Mutations in a nanobody directed against a restriction endonuclease

The target was a restriction endonuclease from Gammaproteobacteria, possibly a single domain of it.

Target sequence: MSDFDPNIDPVDYEHYCAKVLRGHGWDVRTTQATGDHGVDVIASKNGRKGAIQCKRYSSPVGNKAVQEVCAGMRYIGGSFCAVVSNADYTRSAKQLAQSLGVLLLHHDELRLLEEKILN

Starting nanobody, numbered sequentially rather than by an antibody scheme: QVQLVESGGGLVQAGGSLRLSCAASRRLSIFSIMAWFRQAPGKEREFVAKIRTYNDGTTYGDSVKGRFTISRDKGKNTVYLQMDSLKPEDTAVYYCAADKDTISLEEEEDYDYWGQGTQVTVSS

A model of the two together, with the target as the first chain:
């Protein structure tokens, strides 16, 4: 379970992302623990709390994921939000994320989450 | 605040090799993708290669696949383009580019940061 399985189903992908974050010092709750208000994972560390959506796609991630996680962040009262995916992002998703302050990450960037928030 | 500086360009005979360097003023980990583009006289900038800084995954343009290799130095804030089996058609100004996001498009407008370029001239 330590290495990424590219054939992972979407539910297991969420748990994989949560496991990686826990391994890097984050306090993590999944939707089964907290309910689903457009948020797959709630991650907290050093006084920062954020909403994260985990998207296992075969095609680029679009605007909808960005809009949903931004709204989820507001719902939970978080200070950051991110979309995490195995796939690339569309140009429009990047543009919207820049406008709304949403982080767009590959799951291999999860180990760098705290650094990316502080920049 | 982010600066990218290319070096290593020059004149080389067809069939020869050249190695370009791109030095970044910031840690490469703040970028998700580093890329090389090139622009021949009278043409639009063309995607050459990209490397994903978090897993070293690479993608190449069709015209350079098998001849060029993008890489990075983990100990330095530097990305390289090794160019082998050079052809006169490879003559261009080569630009280093960086983006903070993983992105599916290999277009000039997808990158936020650009270097000044370095000239590569391949003589027949």
């Amino acid at each position: 379970m330590s290495d990424f399985d590219p054939n992972i189903d979407p539910v297991d992908y969420e748990h994989y992302c949560a496991k990686v974050l826990r391994g890097h010092g984050w306090d993590v709750r999944t939707t089964q623990a907290t309910g689903d208000h457009g948020v797959d994972v709630i991650a907290s560390k050093n006084g920062r709390k954020g909403a994260i959506q985990c998207k296992r796609y075969s095609s680029p991630v679009g605007n909808k994921a960005v809009q949903e996680v931004c709204a989820g962040m507001r719902y939970i009262g978080g200070s950051f939000c991110a979309v995490v995916s195995n796939a690339d992002y569309t140009r429009s998703a990047k543009q919207l994320a820049q406008s709304l302050g949403v982080l767009l990450l590959h799951h291999d960037e999860l180990r760098l989450l705290e650094e990316k928030i502080l920049n | 605040q982010v600066q990218l500086v290319e070096s290593g360009g020059g004149l080389v005979q067809a069939g020869g090799s050249l190695r370009l360097s791109c030095a970044a003023s910031r840690r490469l980990s703040i970028f998700s993708i580093m890329a090389w583009f090139r622009q021949a006289p009278g043409k639009e900038r063309e995607f050459v290669a990209k490397i994903r800084t978090y897993n070293d995954g690479t993608t190449y343009g069709d015209s350079v696949k098998g001849r060029f290799t993008i890489s990075r130095d983990k100990g330095k804030n530097t990305v390289y383009l090794q160019m082998d089996s050079l052809k006169p058609e490879d003559t261009a100004v080569y630009y280093c580019a960086a983006d903070k996001d993983t992105i599916s498009l290999e277009e000039e407008e997808d990158y936020d940061y650009w270097g000044q370029g370095t000239q590569v001239t391949v003589s027949s």

All structures and changes in binding described here were computed, and none was measured.

The first round introduced p.Tyr54His into CDR2 of the starting design, the initial reference, and gave a far poorer predicted binder. The nanobody's Tyr54 had rested against target His106, Asp108 and Glu109, whereas the mutant could not be placed reliably on the target. The smaller, more polar imidazole may have covered this patch less well.

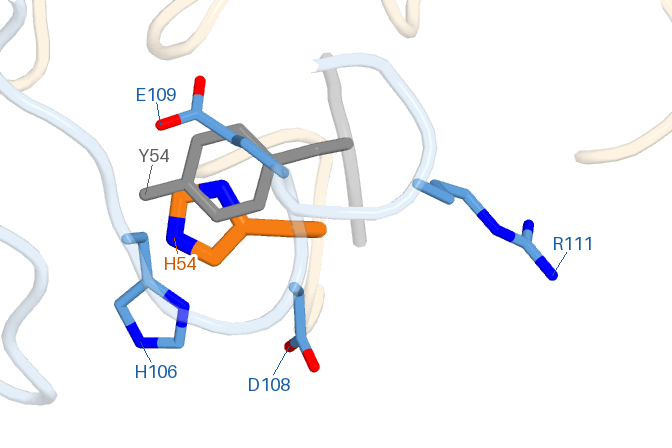
The p.Tyr54His site, with the old side chain in gray, the new one in orange, and target His106, Asp108, Glu109 and Arg111 in blue. Each close-up shows one of several predicted models, with close polar atoms joined by dashes; a bond that most other predictions lack is treated as absent in the text.

In round two, p.Thr102Ala in CDR3 left predicted affinity about the same and was not kept. Threonine had shared a main-chain hydrogen bond with target Tyr89, while alanine lay against target His106 instead. Nanobody Ser104 also lost its own main-chain bond to Tyr89 and its contact with target Pro60, so these interactions appeared dispensable or replaceable.

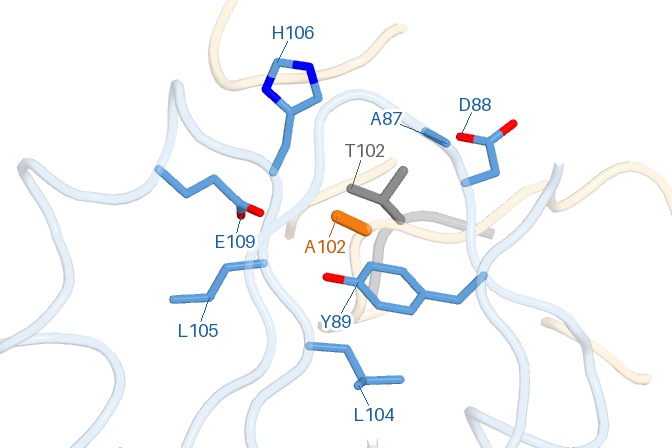
The p.Thr102Ala site, with target residues including Asp88, Tyr89 and His106.

Round three combined p.Ser29Thr/p.Asp101Phe, which scored above the starting design and became the reference. In CDR1, Thr29 preserved serine's hydrogen bond to target Glu115, adding contact with Leu112 and a backbone hydrogen bond to Lys116. In CDR3, Phe101 lay against target Lys94 and Leu104, as aspartate had, and also reached Gln98. Nanobody Ile30 gained contacts with target Lys116 and Asn119, and nanobody Ile103 with Tyr89, while Ser104 lost the same contacts as in round two. An added methyl and a phenyl ring plausibly suited the two target leucines, but their contributions could not be separated.

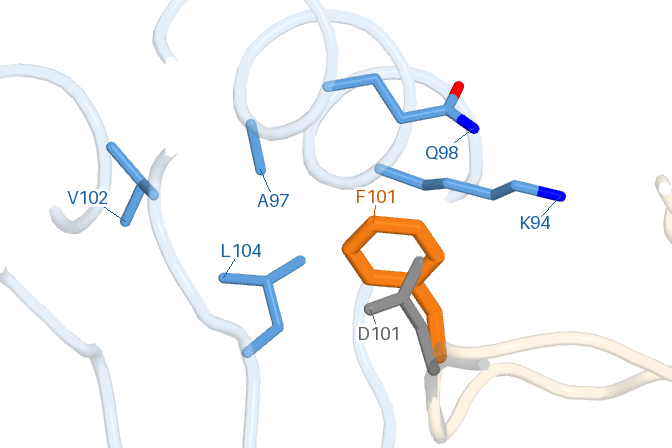
The p.Asp101Phe mutation beside target Lys94, Ala97, Gln98 and Leu104.

With p.Tyr54Thr in round four, predicted affinity was far lower. The reference tyrosine covered target His106, Asp108 and Glu109 and now also made a backbone hydrogen bond with Arg111. Threonine yielded no trustworthy model of the complex, suggesting that a hydroxyl on a short, branched side chain could not substitute for the ring.

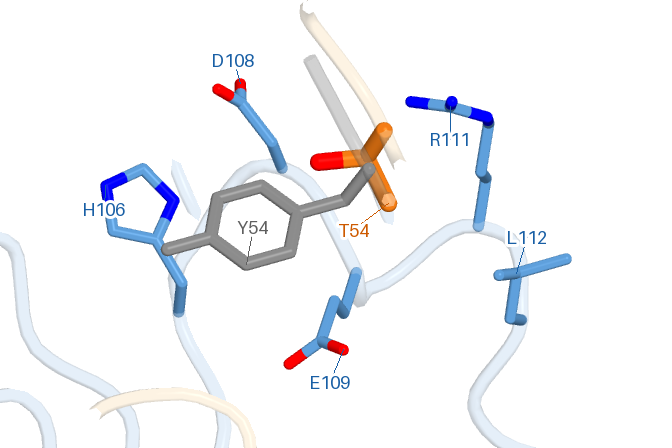
The p.Tyr54Thr mutation with target His106, Asp108, Glu109 and Arg111.

Round five tested p.Ile30Lys/p.Glu109Trp, which scored far below the reference. Lys30 still touched target Asn119 and reached Glu115, but lacked isoleucine's backbone hydrogen bond to Lys116. Trp109 leaned on target Arg91, which the nanobody's Glu109 had only grazed. Nanobody Thr102 and Ile103 lost their respective bond and packing with target Tyr89, and Thr102 met target Asp88. Adding a positive charge near Lys116 or removing a negative one near Arg91 could each have been unfavorable.

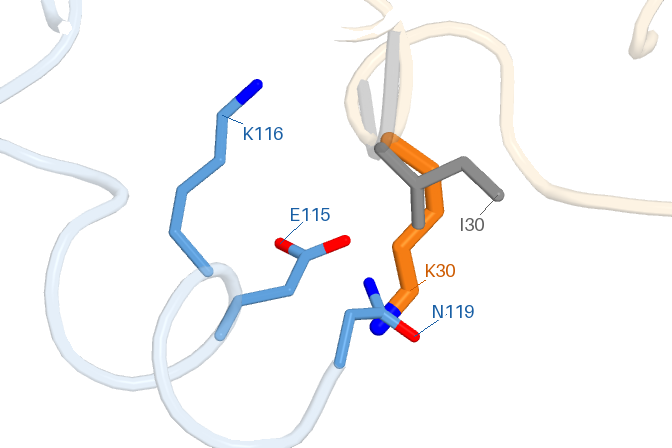
The p.Ile30Lys mutation near target Glu115, Lys116 and Asn119.

The mutation in round six, p.Tyr54Asn, produced a much poorer predicted binder. Where tyrosine had spanned target His106, Asp108 and Glu109, asparagine gave no dependable binding arrangement. As with threonine, a small polar group probably offered too little surface.

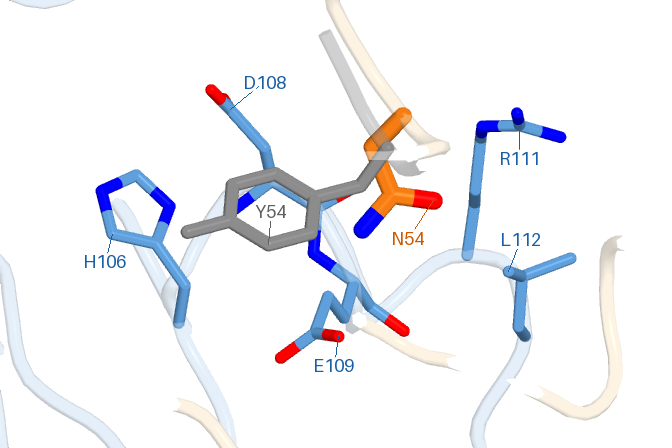
The p.Tyr54Asn site and target His106, Asp108, Glu109 and Arg111.

In round seven, p.Phe101Gln/p.Asp110Gln lowered predicted affinity. Gln101 remained against target Lys94 and Leu104 but no longer reached Gln98. Gln110 retained a backbone hydrogen bond to Lys94 but, being neutral, lost aspartate's salt bridge to target Arg91. The bond from nanobody Ile30 to target Lys116 also disappeared. The missing ring, the missing charge or both may have been responsible.

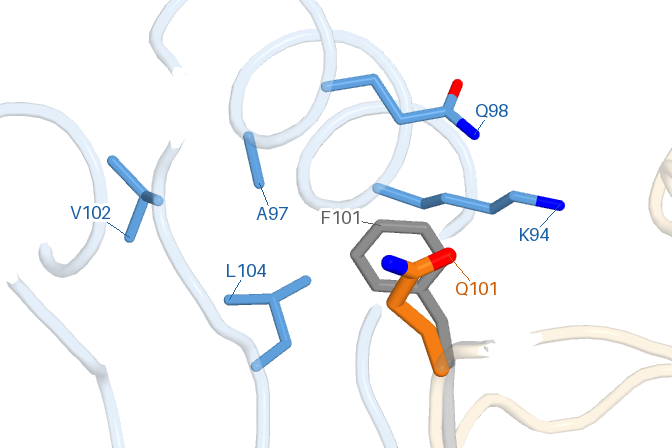
The p.Phe101Gln mutation with target Lys94, Ala97, Gln98 and Leu104.

Round eight brought p.Thr29Leu/p.Ile30Asp, which scored about level with the reference and was not adopted. Leu29 kept the contact with target Leu112 and the backbone bond to Lys116, but had no hydroxyl for Glu115. Asp30 only skimmed target Lys116 and Asn119, both of which isoleucine had engaged. New contacts from nanobody Asn55 to target Asp108 and from nanobody Thr102 to target Asp88 may have offset these losses.

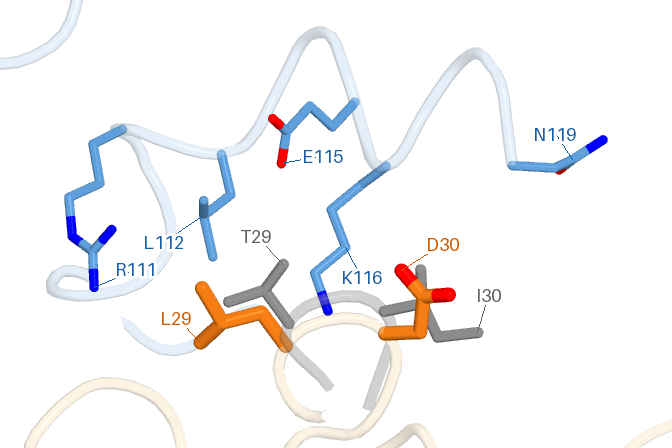
The p.Thr29Leu/p.Ile30Asp pair beside target Leu112, Glu115, Lys116 and Asn119.

In round nine, p.Leu105Gly in CDR3 gave a better predicted binder, which became the reference. Neither residue touched the target consistently, and nanobody Ile103 lost its packing against target Tyr89 and Lys94, so the contacts did not explain the gain. Glycine may have relaxed the loop or removed an exposed hydrophobic group.

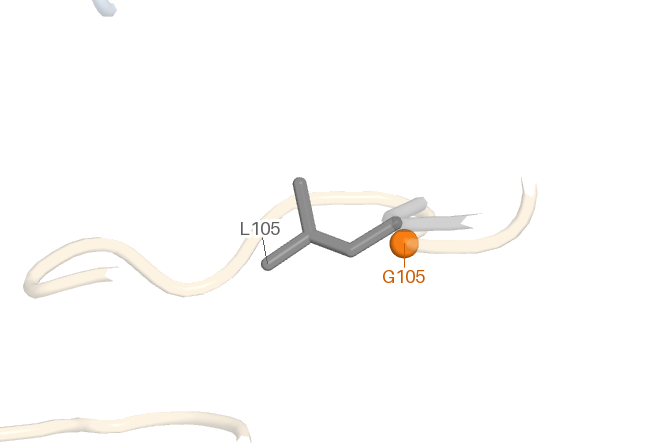
The nanobody's p.Leu105Gly site, with no target residue near enough to be drawn.

Round ten paired p.Asp99Val/p.Asp112Glu, and predicted affinity fell sharply. Both CDR3 aspartates had formed salt bridges with target Lys94, and Asp112 had also hydrogen-bonded to Gln98. Val99 made no lasting contact, and Glu112 merely brushed Gln98. Nanobody Asp110 lost its backbone bond to Lys94, and Thr102 its packing on target Tyr89. Dismantling the acidic cluster around Lys94 was the likely cause, and the longer glutamate did not preserve the salt bridge despite retaining the charge.

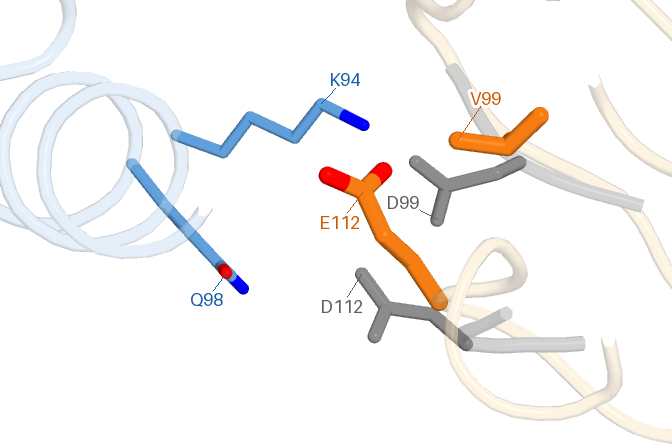
The p.Asp99Val/p.Asp112Glu pair with target Lys94 and Gln98.

The design in round eleven, p.Arg27Gln/p.Tyr54His, scored below the reference. Nanobody residue 27 was marginally in touch with target Glu115 both before and after. Unlike in round one, His54 could be placed, and it met target His106 and Asp108 but not Glu109, consistent with a smaller ring covering less of the patch. Nanobody Thr29 lost its backbone bond to target Lys116, while nanobody Asp99 and Ile103 gained packing against Lys94.

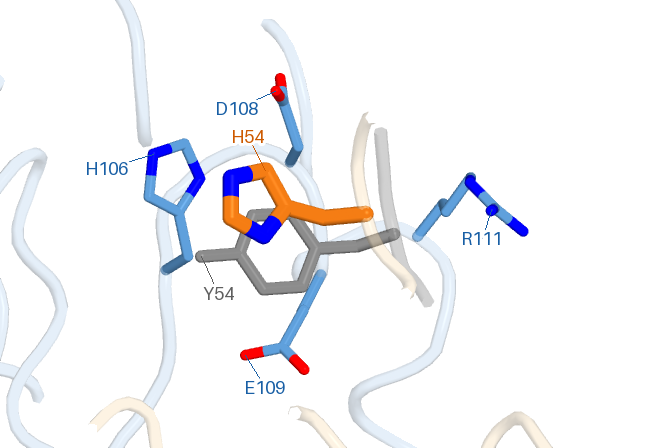
The p.Tyr54His mutation beside target His106, Asp108, Glu109 and Arg111.

In round twelve, p.Ile103Asn made the nanobody a far poorer predicted binder. Isoleucine had sat loosely beside target Asp88, Tyr89 and Lys94. Asparagine settled against Lys94, and the adjacent nanobody Thr102 lost its main-chain bond to Tyr89. Because that bond had been lost harmlessly in round two, the contacts did not fully explain the drop. A polar residue here may have unsettled the loop.

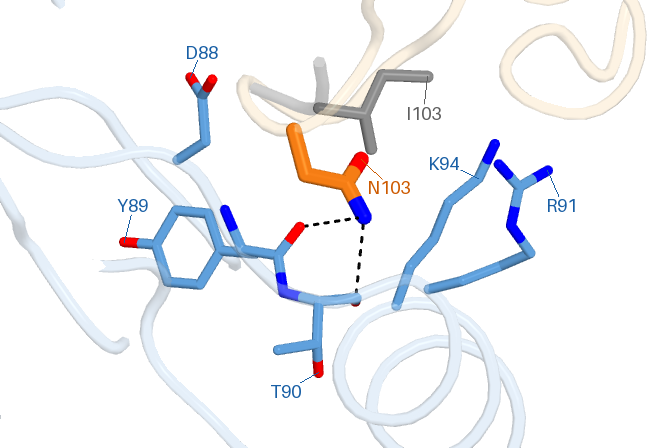
The p.Ile103Asn site with target Asp88, Tyr89, Arg91 and Lys94.

Predicted affinity was essentially unchanged by p.Arg52His/p.Ile103Val in round thirteen, and the reference stood. His52 lost arginine's salt bridge to target Asp88 and found no regular partner. Val103 fitted more closely against target Lys94 than isoleucine had, while nanobody Thr102 lost its packing on Tyr89. Unless the two effects cancelled, the salt bridge mattered little and a smaller branched hydrophobic residue sufficed at 103.

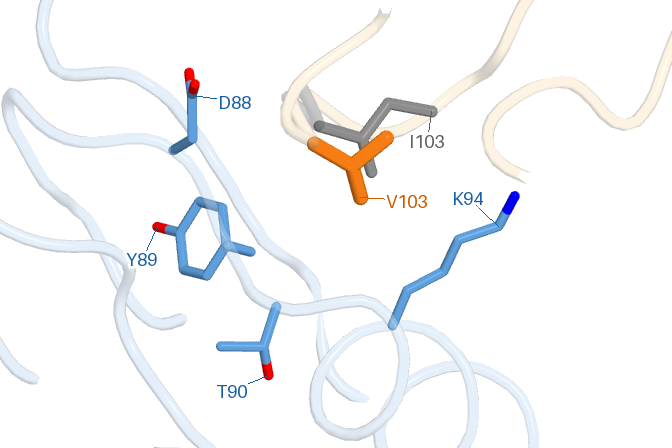
The p.Ile103Val mutation near target Asp88, Tyr89, Thr90 and Lys94.

Round fourteen introduced p.Thr29Ser/p.Asp112Asn, for which predicted affinity was lower. Ser29 held the hydrogen bond to target Glu115 but gave up Leu112 and Lys116. Asn112 replaced the salt bridge to target Lys94 with a hydrogen bond and lost Gln98, although nanobody Ile103 gained packing against Lys94. The result again suggested a role for the charge at 112, without separating it from the methyl lost at 29.

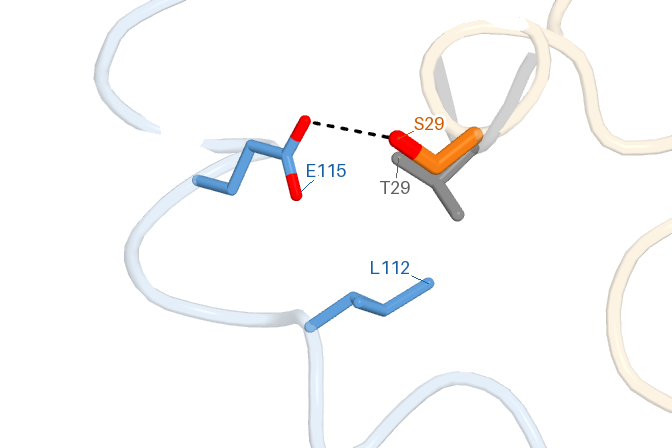
The p.Thr29Ser site beside target Leu112 and Glu115.

In round fifteen, p.Phe31Gln/p.Tyr54Phe scored above the reference and replaced it. Nanobody residue 31 only grazed target Lys116 in either form. Phe54 covered target His106, Asp108 and Glu109 as tyrosine had, and regained the backbone bond to Arg111. Nanobody Asn55 bonded to target Asp108, and nanobody Asp99 and Phe101 gained packing against Lys94 and Ala97 respectively, while Thr29 lost its bond to Glu115. The tyrosine hydroxyl thus seemed unnecessary, although neither mutation could be credited alone.

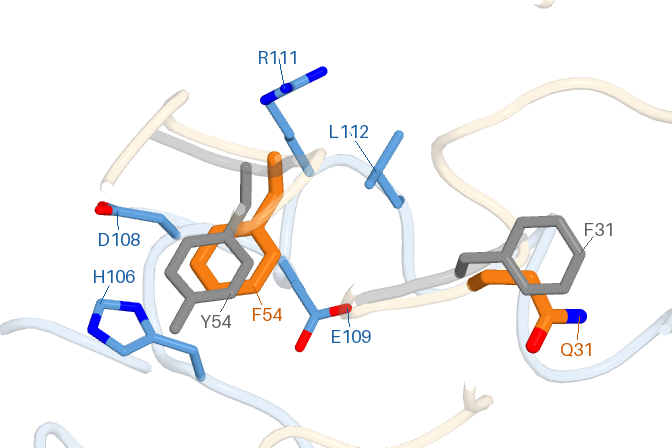
The p.Phe31Gln/p.Tyr54Phe pair with target His106, Asp108, Glu109, Arg111 and Leu112.

This design, p.Ser29Thr/p.Phe31Gln/p.Tyr54Phe/p.Asp101Phe/p.Leu105Gly, was the best overall and a far better predicted binder than the starting nanobody, with a confidently modelled interface.

Final sequence: QVQLVESGGGLVQAGGSLRLSCAASRRLTIQSIMAWFRQAPGKEREFVAKIRTFNDGTTYGDSVKGRFTISRDKGKNTVYLQMDSLKPEDTAVYYCAADKFTISGEEEEDYDYWGQGTQVTVSS

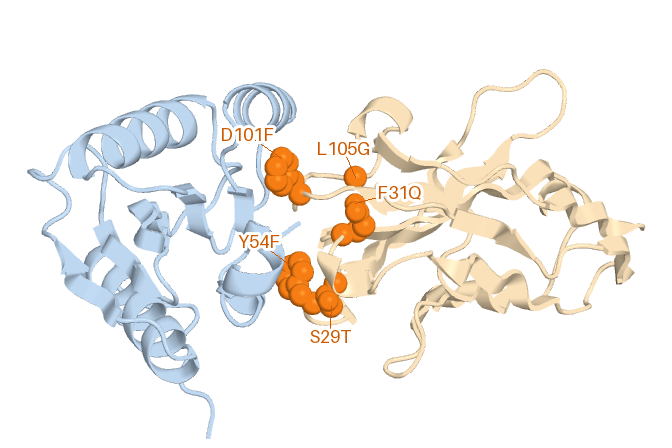
The whole final complex, with the target in pale blue, the nanobody in pale orange and the side chains that differ from the start as orange spheres.

Taken together, the predictions favored a six-membered aromatic ring at nanobody position 54, over target His106, Asp108 and Glu109, and aspartates at nanobody positions 99, 110 and 112, facing target Lys94 and Arg91. Elsewhere in the nanobody they favored isoleucine or valine at 103 and glycine over leucine at 105. On the evidence of paired mutations only, they also favored phenylalanine at 101, against target Lys94 and Leu104, and a residue at 29 able to reach target Leu112, such as threonine, and they accommodated glutamine at 31. They argued against histidine or small polar residues at 54, asparagine at 103, the combination of lysine at 30 with tryptophan at 109, and disruption of the CDR3 aspartate cluster.